# Minibinder variants against a Bacillaceae replication-relaxation protein

The target was a replication-relaxation protein from Bacillaceae, or possibly one domain of it.

Target sequence: MDRRAFKQQRQEDILLSLKKFDYLTRSQIQIIHDLKGDRNANRVLNDMAEYLGTFRHEGNIVYYLNKNGRERIQHDVIRKKTPNIQHFLVRNQLWMHLKRPHSWQNEAKIKVGDTSIVCDALFNQKGVTVFVEVDITQPMINNRKKIDRYKKIRELTDQPFHVVWITEIESRKPKLTELSAGLTGRIYTLNEII

Starting binder sequence: MEKPVSILFIMPIPDDEDVEAQKEQIRKIARKRKLSKEDEERILKRFEELAAERRKEGKIILVMKATLSPEGKLLSVKEGAAEEPR

The two are predicted to dock like this:
Amino acid sequence: MDRRAFKQQRQEDILLSLKKFDYLTRSQIQIIHDLKGDRNANRVLNDMAEYLGTFRHEGNIVYYLNKNGRERIQHDVIRKKTPNIQHFLVRNQLWMHLKRPHSWQNEAKIKVGDTSIVCDALFNQKGVTVFVEVDITQPMINNRKKIDRYKKIRELTDQPFHVVWITEIESRKPKLTELSAGLTGRIYTLNEII
Amino acid sequence: MEKPVSILFIMPIPDDEDVEAQKEQIRKIARKRKLSKEDEERILKRFEELAAERRKEGKIILVMKATLSPEGKLLSVKEGAAEEPR
Repeated sequence: MDRRAFKQQRQEDILLSLKKFDYLTRSQIQIIHDLKGDRNANRVLNDMAEYLGTFRHEGNIVYYLNKNGRERIQHDVIRKKTPNIQHFLVRNQLWMHLKRPHSWQNEAKIKVGDTSIVCDALFNQKGVTVFVEVDITQPMINNRKKIDRYKKIRELTDQPFHVVWITEIESRKPKLTELSAGLTGRIYTLNEII
Repeated sequence: MEKPVSILFIMPIPDDEDVEAQKEQIRKIARKRKLSKEDEERILKRFEELAAERRKEGKIILVMKATLSPEGKLLSVKEGAAEEPR
């Protein structure tokens, strides 16, 4: 592959990552796409700036697809700056930490009997479904309700599944663990995976 | 009163790398339920058909329900409620 084709493929790969993950920091893009050092990552992203929207979030530049980027890869979903940016960035960081499962799907709604769950993501690990939940600032009562719904699904299926949490609030890990008794999976803190 | 029994499967729609692992999980469940080899193969075939069809439609999750008679014989395999892709 010559240099021009390689550069164009890399740009398309970055745009496709933003299609799937909505928002990524420069550091996340740098790691996902192996852009080496900070100077090179900045150069690569500046070269494709016509396809990218940006804003600052807690001192970091966050990227998303602008109109040109969506047109280049034929993406219909329009994203704008939202108060929930940290939720997306933490979800995406977990995906990176879990070694980027290709089956990962974001924002899924599942209905089982009279119970429904909107999971933040799910993926397949060696045939076992793994649900992903992100805890940033929501009240713990909301997390408890979600855990109770997973327990109800546990009663309705023979399928093994795991529920994996990531919390930004380290002090919540013991309570999430206690509430999750009877379910399998792991509870991460953001600090342990960054 | 003897009622049909359901086995529920909730999975991301597989690509080529995942499909065999998901099929192996289905086989393990079928063996745990002591389904005949024929009924196991019927579930697997229906899984592949639904996964392929829904992948072409851009769906991201498959919900599948296998219904058994009280005697443990496979009556049907139907798609459950699917989530709209995002």

All structures and binding effects here were computed, and none was checked by experiment.

## 1. Arg33Tyr

Arg33, in the binder's first helix, formed a salt bridge with target Asp158. With Arg33Tyr, the binder was predicted to rank below the starting sequence. The mutant could not be placed reliably on the target, so its contacts were uncertain. A neutral tyrosine cannot form that salt bridge, which plausibly explained the drop.

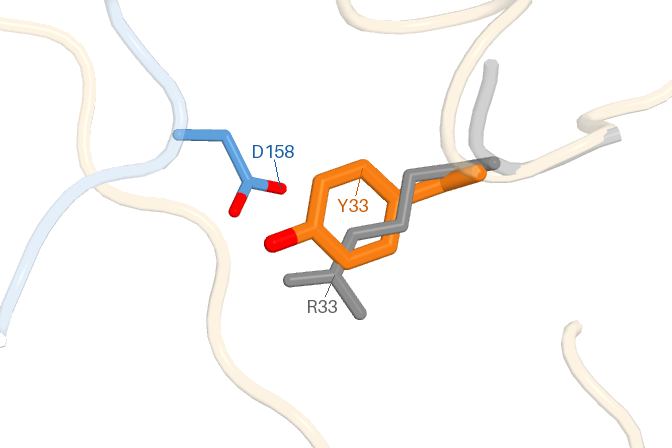
Arg33Tyr overlaid on the parent pose near target Asp158, with the old side chain gray, the new one orange and the target blue. Throughout, dashed lines are the polar contacts of just the one model drawn; the text follows the consensus of the predictions, so the two can differ.

## 2. Ile10Gln

Ile10, on the binder's first strand, rested against target Ile110 and Val112 and made backbone hydrogen bonds to Thr129 and Gln159. The predicted effect of Ile10Gln was that binding got much weaker. No dependable bound arrangement emerged. Probably a polar amide was a poor substitute for a branched hydrocarbon on this hydrophobic patch.

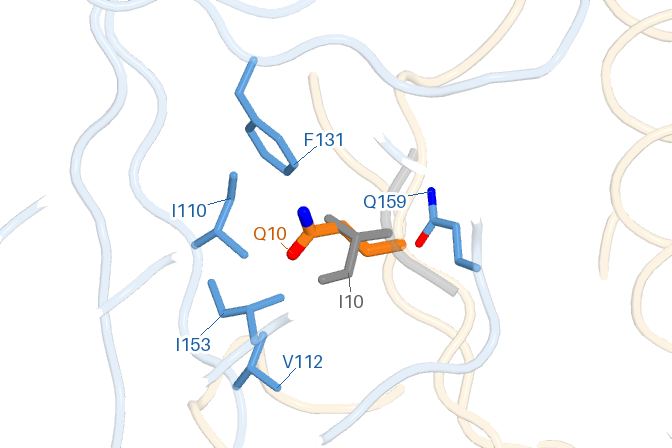
Ile10Gln overlaid on the parent pose, with target Ile110, Val112, Phe131, Ile153 and Gln159.

## 3. Leu8Trp

Leu8, on the same strand, contributed a backbone hydrogen bond to target Thr157. The computed effect of Leu8Trp on binding was strongly positive, and this mutant became the parent sequence.

Tryptophan kept that bond, lay against target Val112, Gly113 and Leu156, and added a backbone-to-backbone hydrogen bond with Leu156. The broad indole probably covered surface that leucine could not reach. The binder also shifted, rearranging contacts along its first strand, so the benefit may not have been entirely local.

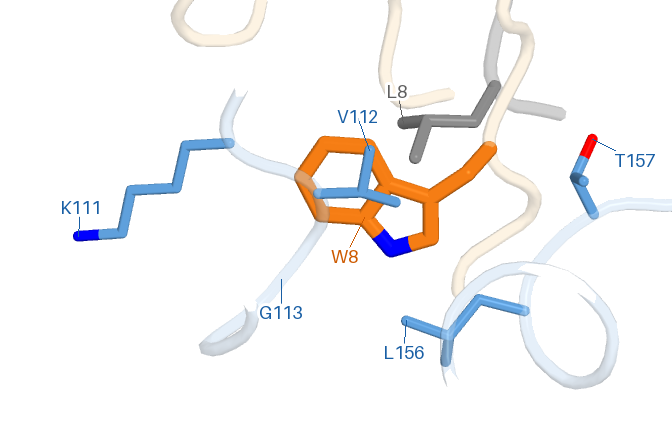
Leu8Trp with target Lys111, Val112, Gly113, Leu156 and Thr157.

## 4. Phe9Lys

The next binder residue, Phe9, leaned on target Gln159. What Phe9Lys produced in the prediction was much tighter binding, and the replacement was carried forward.

Lysine still touched Gln159, but the pose moved again: binder Ile7 reached target Thr157 and Asp158, and binder Ile10 recovered a contact with target Ile110 lost in the previous shift. A flexible, positive side chain may have suited the polar loop around Asp158 better than a phenyl ring, although Lys9 showed no salt bridge in this structure.

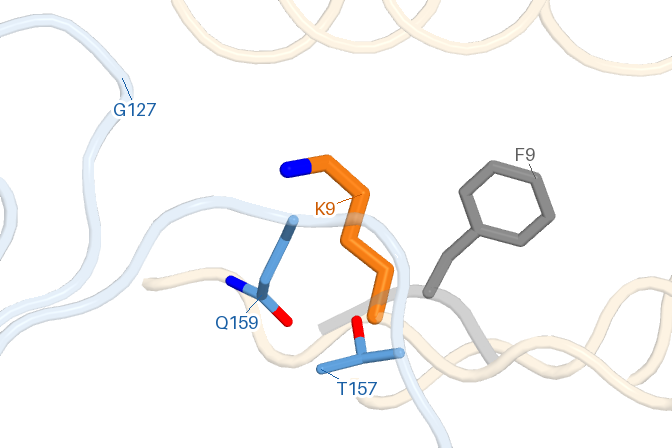
Phe9Lys with target Gly127, Thr157 and Gln159.

## 5. Ala21His

Ala21, in the binder's first helix, only grazed target Asn124, Lys126 and Gly127. Compared with the parent sequence, now Leu8Trp+Phe9Lys, the binder carrying Ala21His showed a large loss of predicted affinity. Histidine merely brushed Lys126 and Gly127, while binder Ile7 and Gln25 lost touch with target Thr157 and Pro160, respectively. The ring may have been too bulky to let the helix settle.

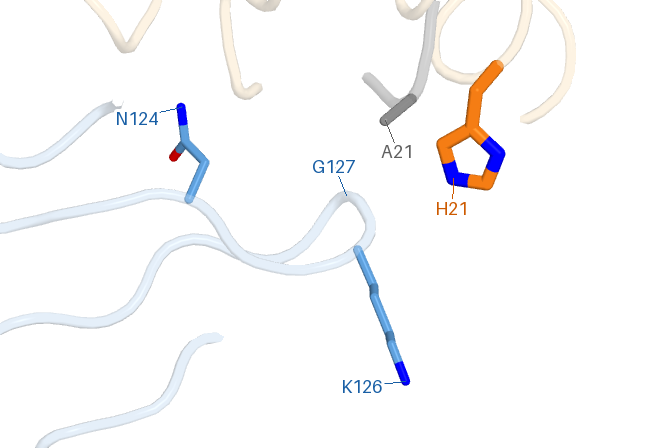
Ala21His beside target Asn124, Lys126 and Gly127.

## 6. Val63Ala

Val63, on the binder's second strand, lightly touched target Ile110 and Lys111. Val63Ala was flagged for a predicted affinity loss. Alanine made no lasting target contact, and although contacts formed elsewhere, binder Trp8 lost its contact with target Gly113 and its backbone bond to Leu156. Valine probably helped support the neighboring interface despite touching so little itself.

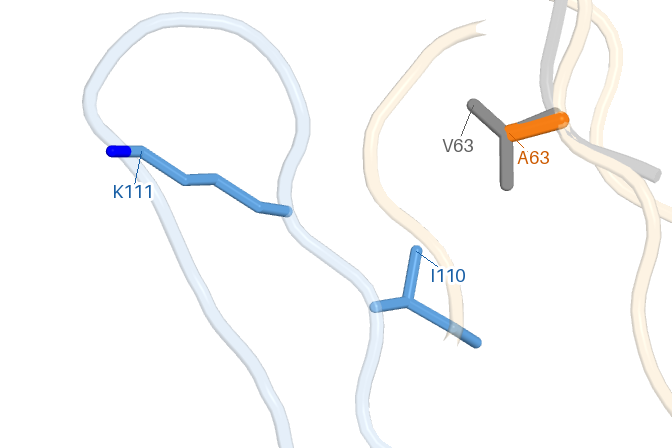
Val63Ala with target Ile110 and Lys111.

## 7. Asp15Ala

Asp15, in a binder loop, hydrogen-bonded to target His102. With Asp15Ala, the binder ranked below the parent sequence in predicted binding. Alanine scarcely reached the histidine, and binder Pro14 came away from target Ser103. The carboxylate likely tethered this loop in a way a methyl group could not.

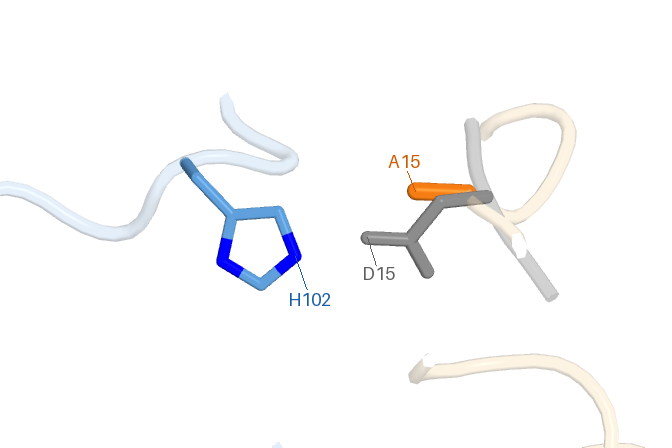
Asp15Ala beside target His102.

## 8. Lys9Arg

Binder Lys9 lay against target Gln159. The expected effect of Lys9Arg was that binding got neither appreciably stronger nor weaker, so lysine stayed. Arginine kept the contact and added a salt bridge to target Asp158, while binder Gln25 lost target Pro160. Either positive residue seemed to suit this site, and an additional salt bridge did not guarantee an improvement.

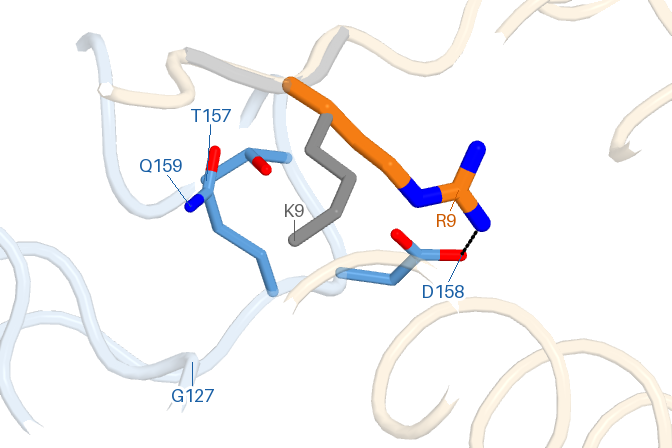
Lys9Arg with target Gly127, Thr157, Asp158 and Gln159.

## 9. Trp8Asn

Binder Trp8 covered target Val112, Gly113 and Leu156, with backbone hydrogen bonds to Leu156 and Thr157. The modeled effect of Trp8Asn on binding was strongly negative. Asparagine still touched Val112 and hydrogen-bonded to Thr157 and the Leu156 backbone, but the packing against Gly113 and Leu156 disappeared. Together with the leucine result, this suggested that tryptophan's large nonpolar face was what mattered.

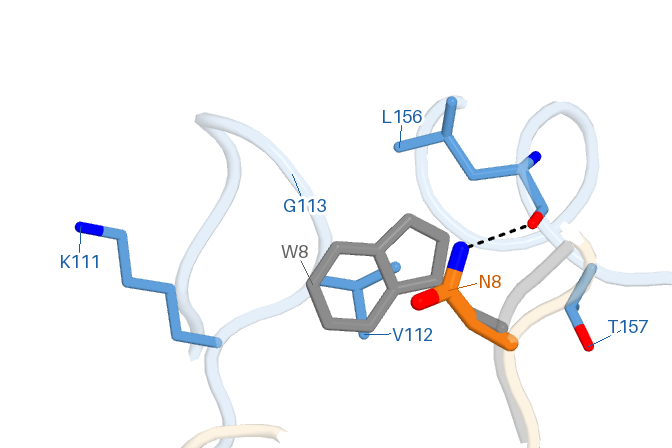
Trp8Asn with target Lys111, Val112, Gly113, Leu156 and Thr157.

## 10. Met11Tyr

Met11, on the binder's first strand, made only glancing contact with target Thr129. What Met11Tyr produced was much weaker predicted binding. Tyrosine skimmed target Thr129 and Gln159 and nothing else changed, so the contacts did not explain the result.

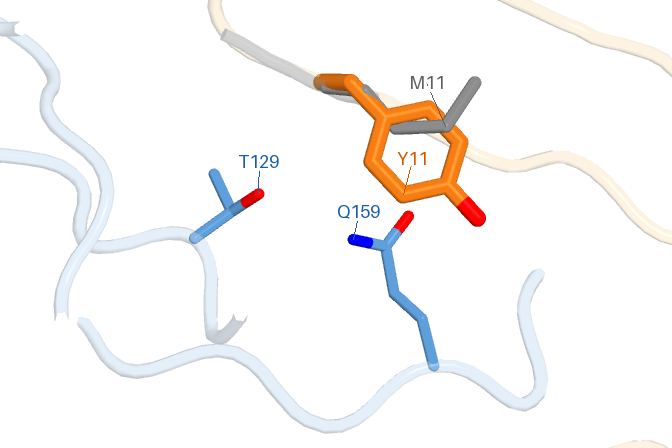
Met11Tyr near target Thr129 and Gln159.

## 11. Pro14Ile

Pro14, in a binder loop, sat against target Ser103. Relative to the parent sequence, the Pro14Ile mutant showed a loss of computed affinity. Isoleucine kept that contact, but a hydrogen bond from binder Asp18 to target His102 disappeared. Proline's restricted backbone may have held the loop in a useful shape.

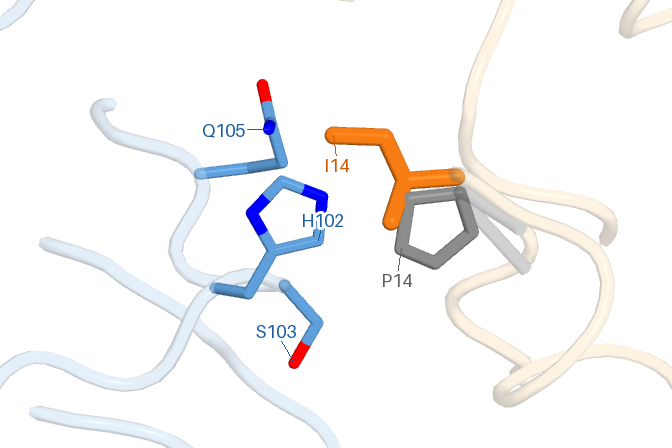
Pro14Ile with target His102, Ser103 and Gln105.

## 12. Glu84Asp

Glu84, in the binder's C-terminal tail, touched target Gln105. The prediction flagged Glu84Asp as a possible affinity loss. Aspartate had no stable target contact, and other contacts were reshuffled, including a new salt bridge from binder Arg86 to target Asp22. Since the charge was unchanged, the shorter reach was the likelier cause.

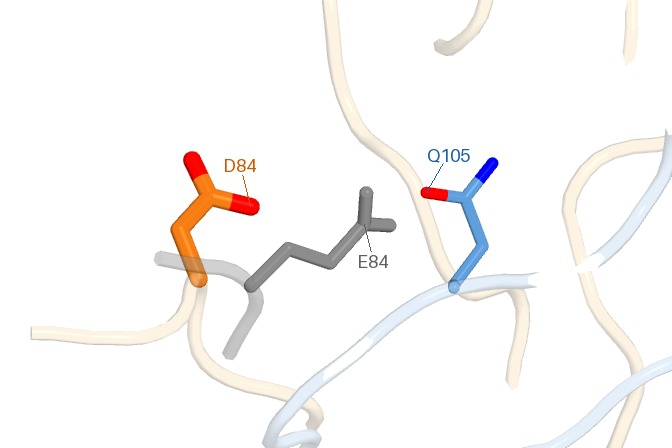
Glu84Asp near target Gln105.

## 13. Gln25Ser

Gln25, in the binder's first helix, hydrogen-bonded to the backbone of target Gly127 and rested on Pro160. With Gln25Ser, the binder was expected to rank below the parent sequence. Serine kept the hydrogen bond and nestled against Gly127 but no longer reached Pro160. Glutamine's length apparently let it span two target loops.

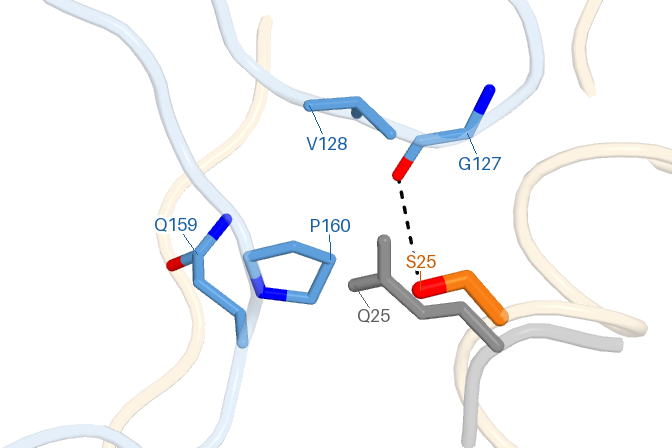
Gln25Ser with target Gly127, Val128, Gln159 and Pro160.

## 14. Glu83Trp

Glu83, on the binder's fourth strand, lay against target Lys109 and shared a backbone hydrogen bond with it. The likely effect of Glu83Trp was that modeled binding stayed about the same, and it was not adopted. Tryptophan kept both interactions and reached target Lys111, while binder Pro85 lost target Asn106. Backbone pairing probably mattered more here than side-chain identity.

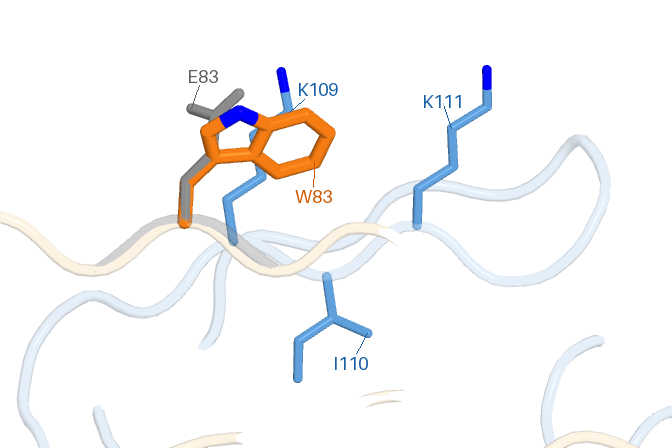
Glu83Trp with target Lys109, Ile110 and Lys111.

## 15. Ile61Val

Ile61, on the binder's second strand, contacted target Gln105 and Leu122. The predicted effect of Ile61Val on binding was sharply negative. Valine touched target Ile110 and Leu122, but the binder shifted, and its Trp8 and Ile10 lost backbone hydrogen bonds to target Thr157 and Gln159, respectively. Isoleucine's extra carbon may have kept the first strand seated for those bonds.

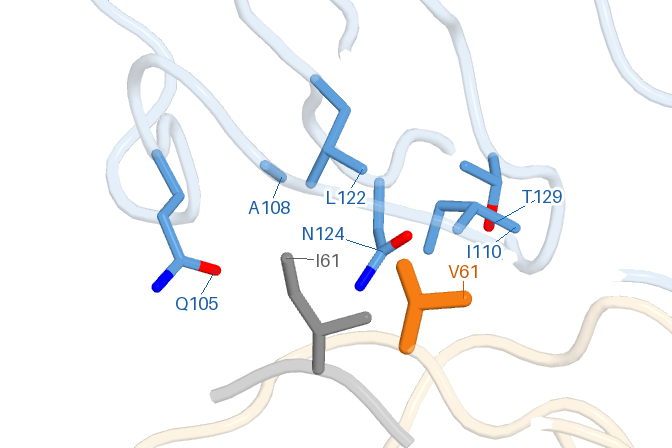
Ile61Val among target Gln105, Ala108, Ile110 and Leu122.

## 16. Gln22Tyr

Gln22, in the binder's first helix, made only faint contact with target Asn124, Gly127 and Thr129. What Gln22Tyr produced was tighter predicted binding, and it joined the parent sequence.

Tyrosine packed against Asn124 and Gly127 and hydrogen-bonded to Thr129. Its ring likely filled a loose spot while presenting a hydroxyl to a polar partner. Binder Lys9 also traded its contact with target Gln159 for a salt bridge to Asp158, which may have contributed.

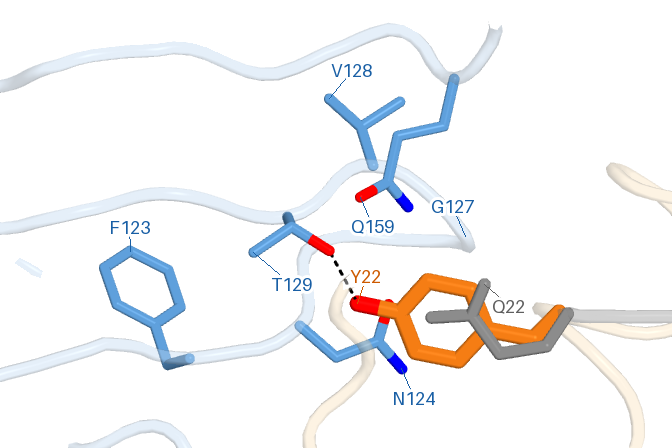
Gln22Tyr among target Phe123, Asn124, Gly127 and Thr129.

## 17. Ile60Thr

Ile60, in the loop before the binder's second strand, leaned on target Gln105. Compared with the updated parent sequence, the binder carrying Ile60Thr showed essentially no change in predicted affinity, so isoleucine stayed. Threonine hydrogen-bonded to Gln105 instead, apparently an even exchange beside this polar residue.

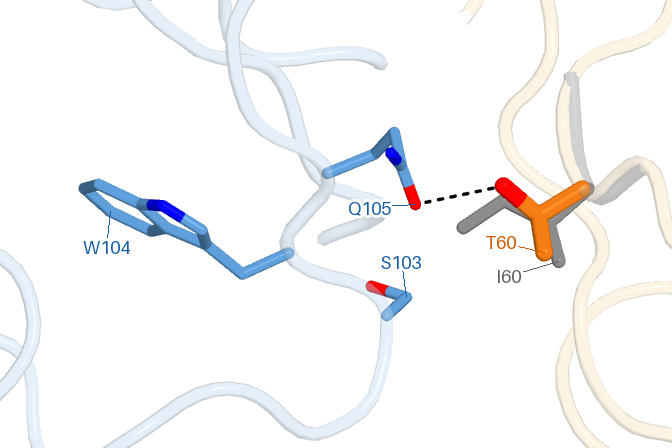
Ile60Thr with target Ser103, Trp104 and Gln105.

## The best design and what the predictions favored

The best design was Leu8Trp+Phe9Lys+Gln22Tyr, which had a confidently modeled interface and ranked far above the start in predicted binding.

Final binder sequence: MEKPVSIWKIMPIPDDEDVEAYKEQIRKIARKRKLSKEDEERILKRFEELAAERRKEGKIILVMKATLSPEGKLLSVKEGAAEEPR

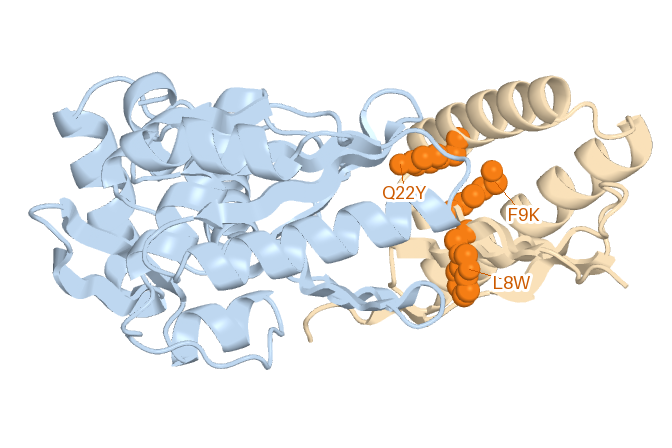
The final complex, with the target pale blue, the binder pale orange and the side chains of Leu8Trp+Phe9Lys+Gln22Tyr as orange spheres.

The predictions favored a binder whose first strand combined backbone hydrogen bonds with hydrophobic cover: a large aromatic at position 8 over target Val112, Gly113 and Leu156, and isoleucine at 10 against target Ile110, Val112 and Phe131. Between them, position 9 did best with lysine or arginine near target Asp158. On the binder's second strand, Ile61 and Val63 appeared to support this arrangement.

In the binder's helix, the preferences were a small residue at 21, tyrosine at 22 reaching target Thr129, glutamine at 25 spanning two target loops, and arginine at 33 paired with target Asp158. Binder Pro14, Asp15 and Glu84 were worth keeping, while positions 60 and 83 each tolerated a quite different side chain.

The predictions argued against polar amides at 8 or 10, bulky rings at 11 or 21, removing the charge at 15 or 33, and shortening the side chains at 25, 61, 63 or 84, even when the replacement looked conservative.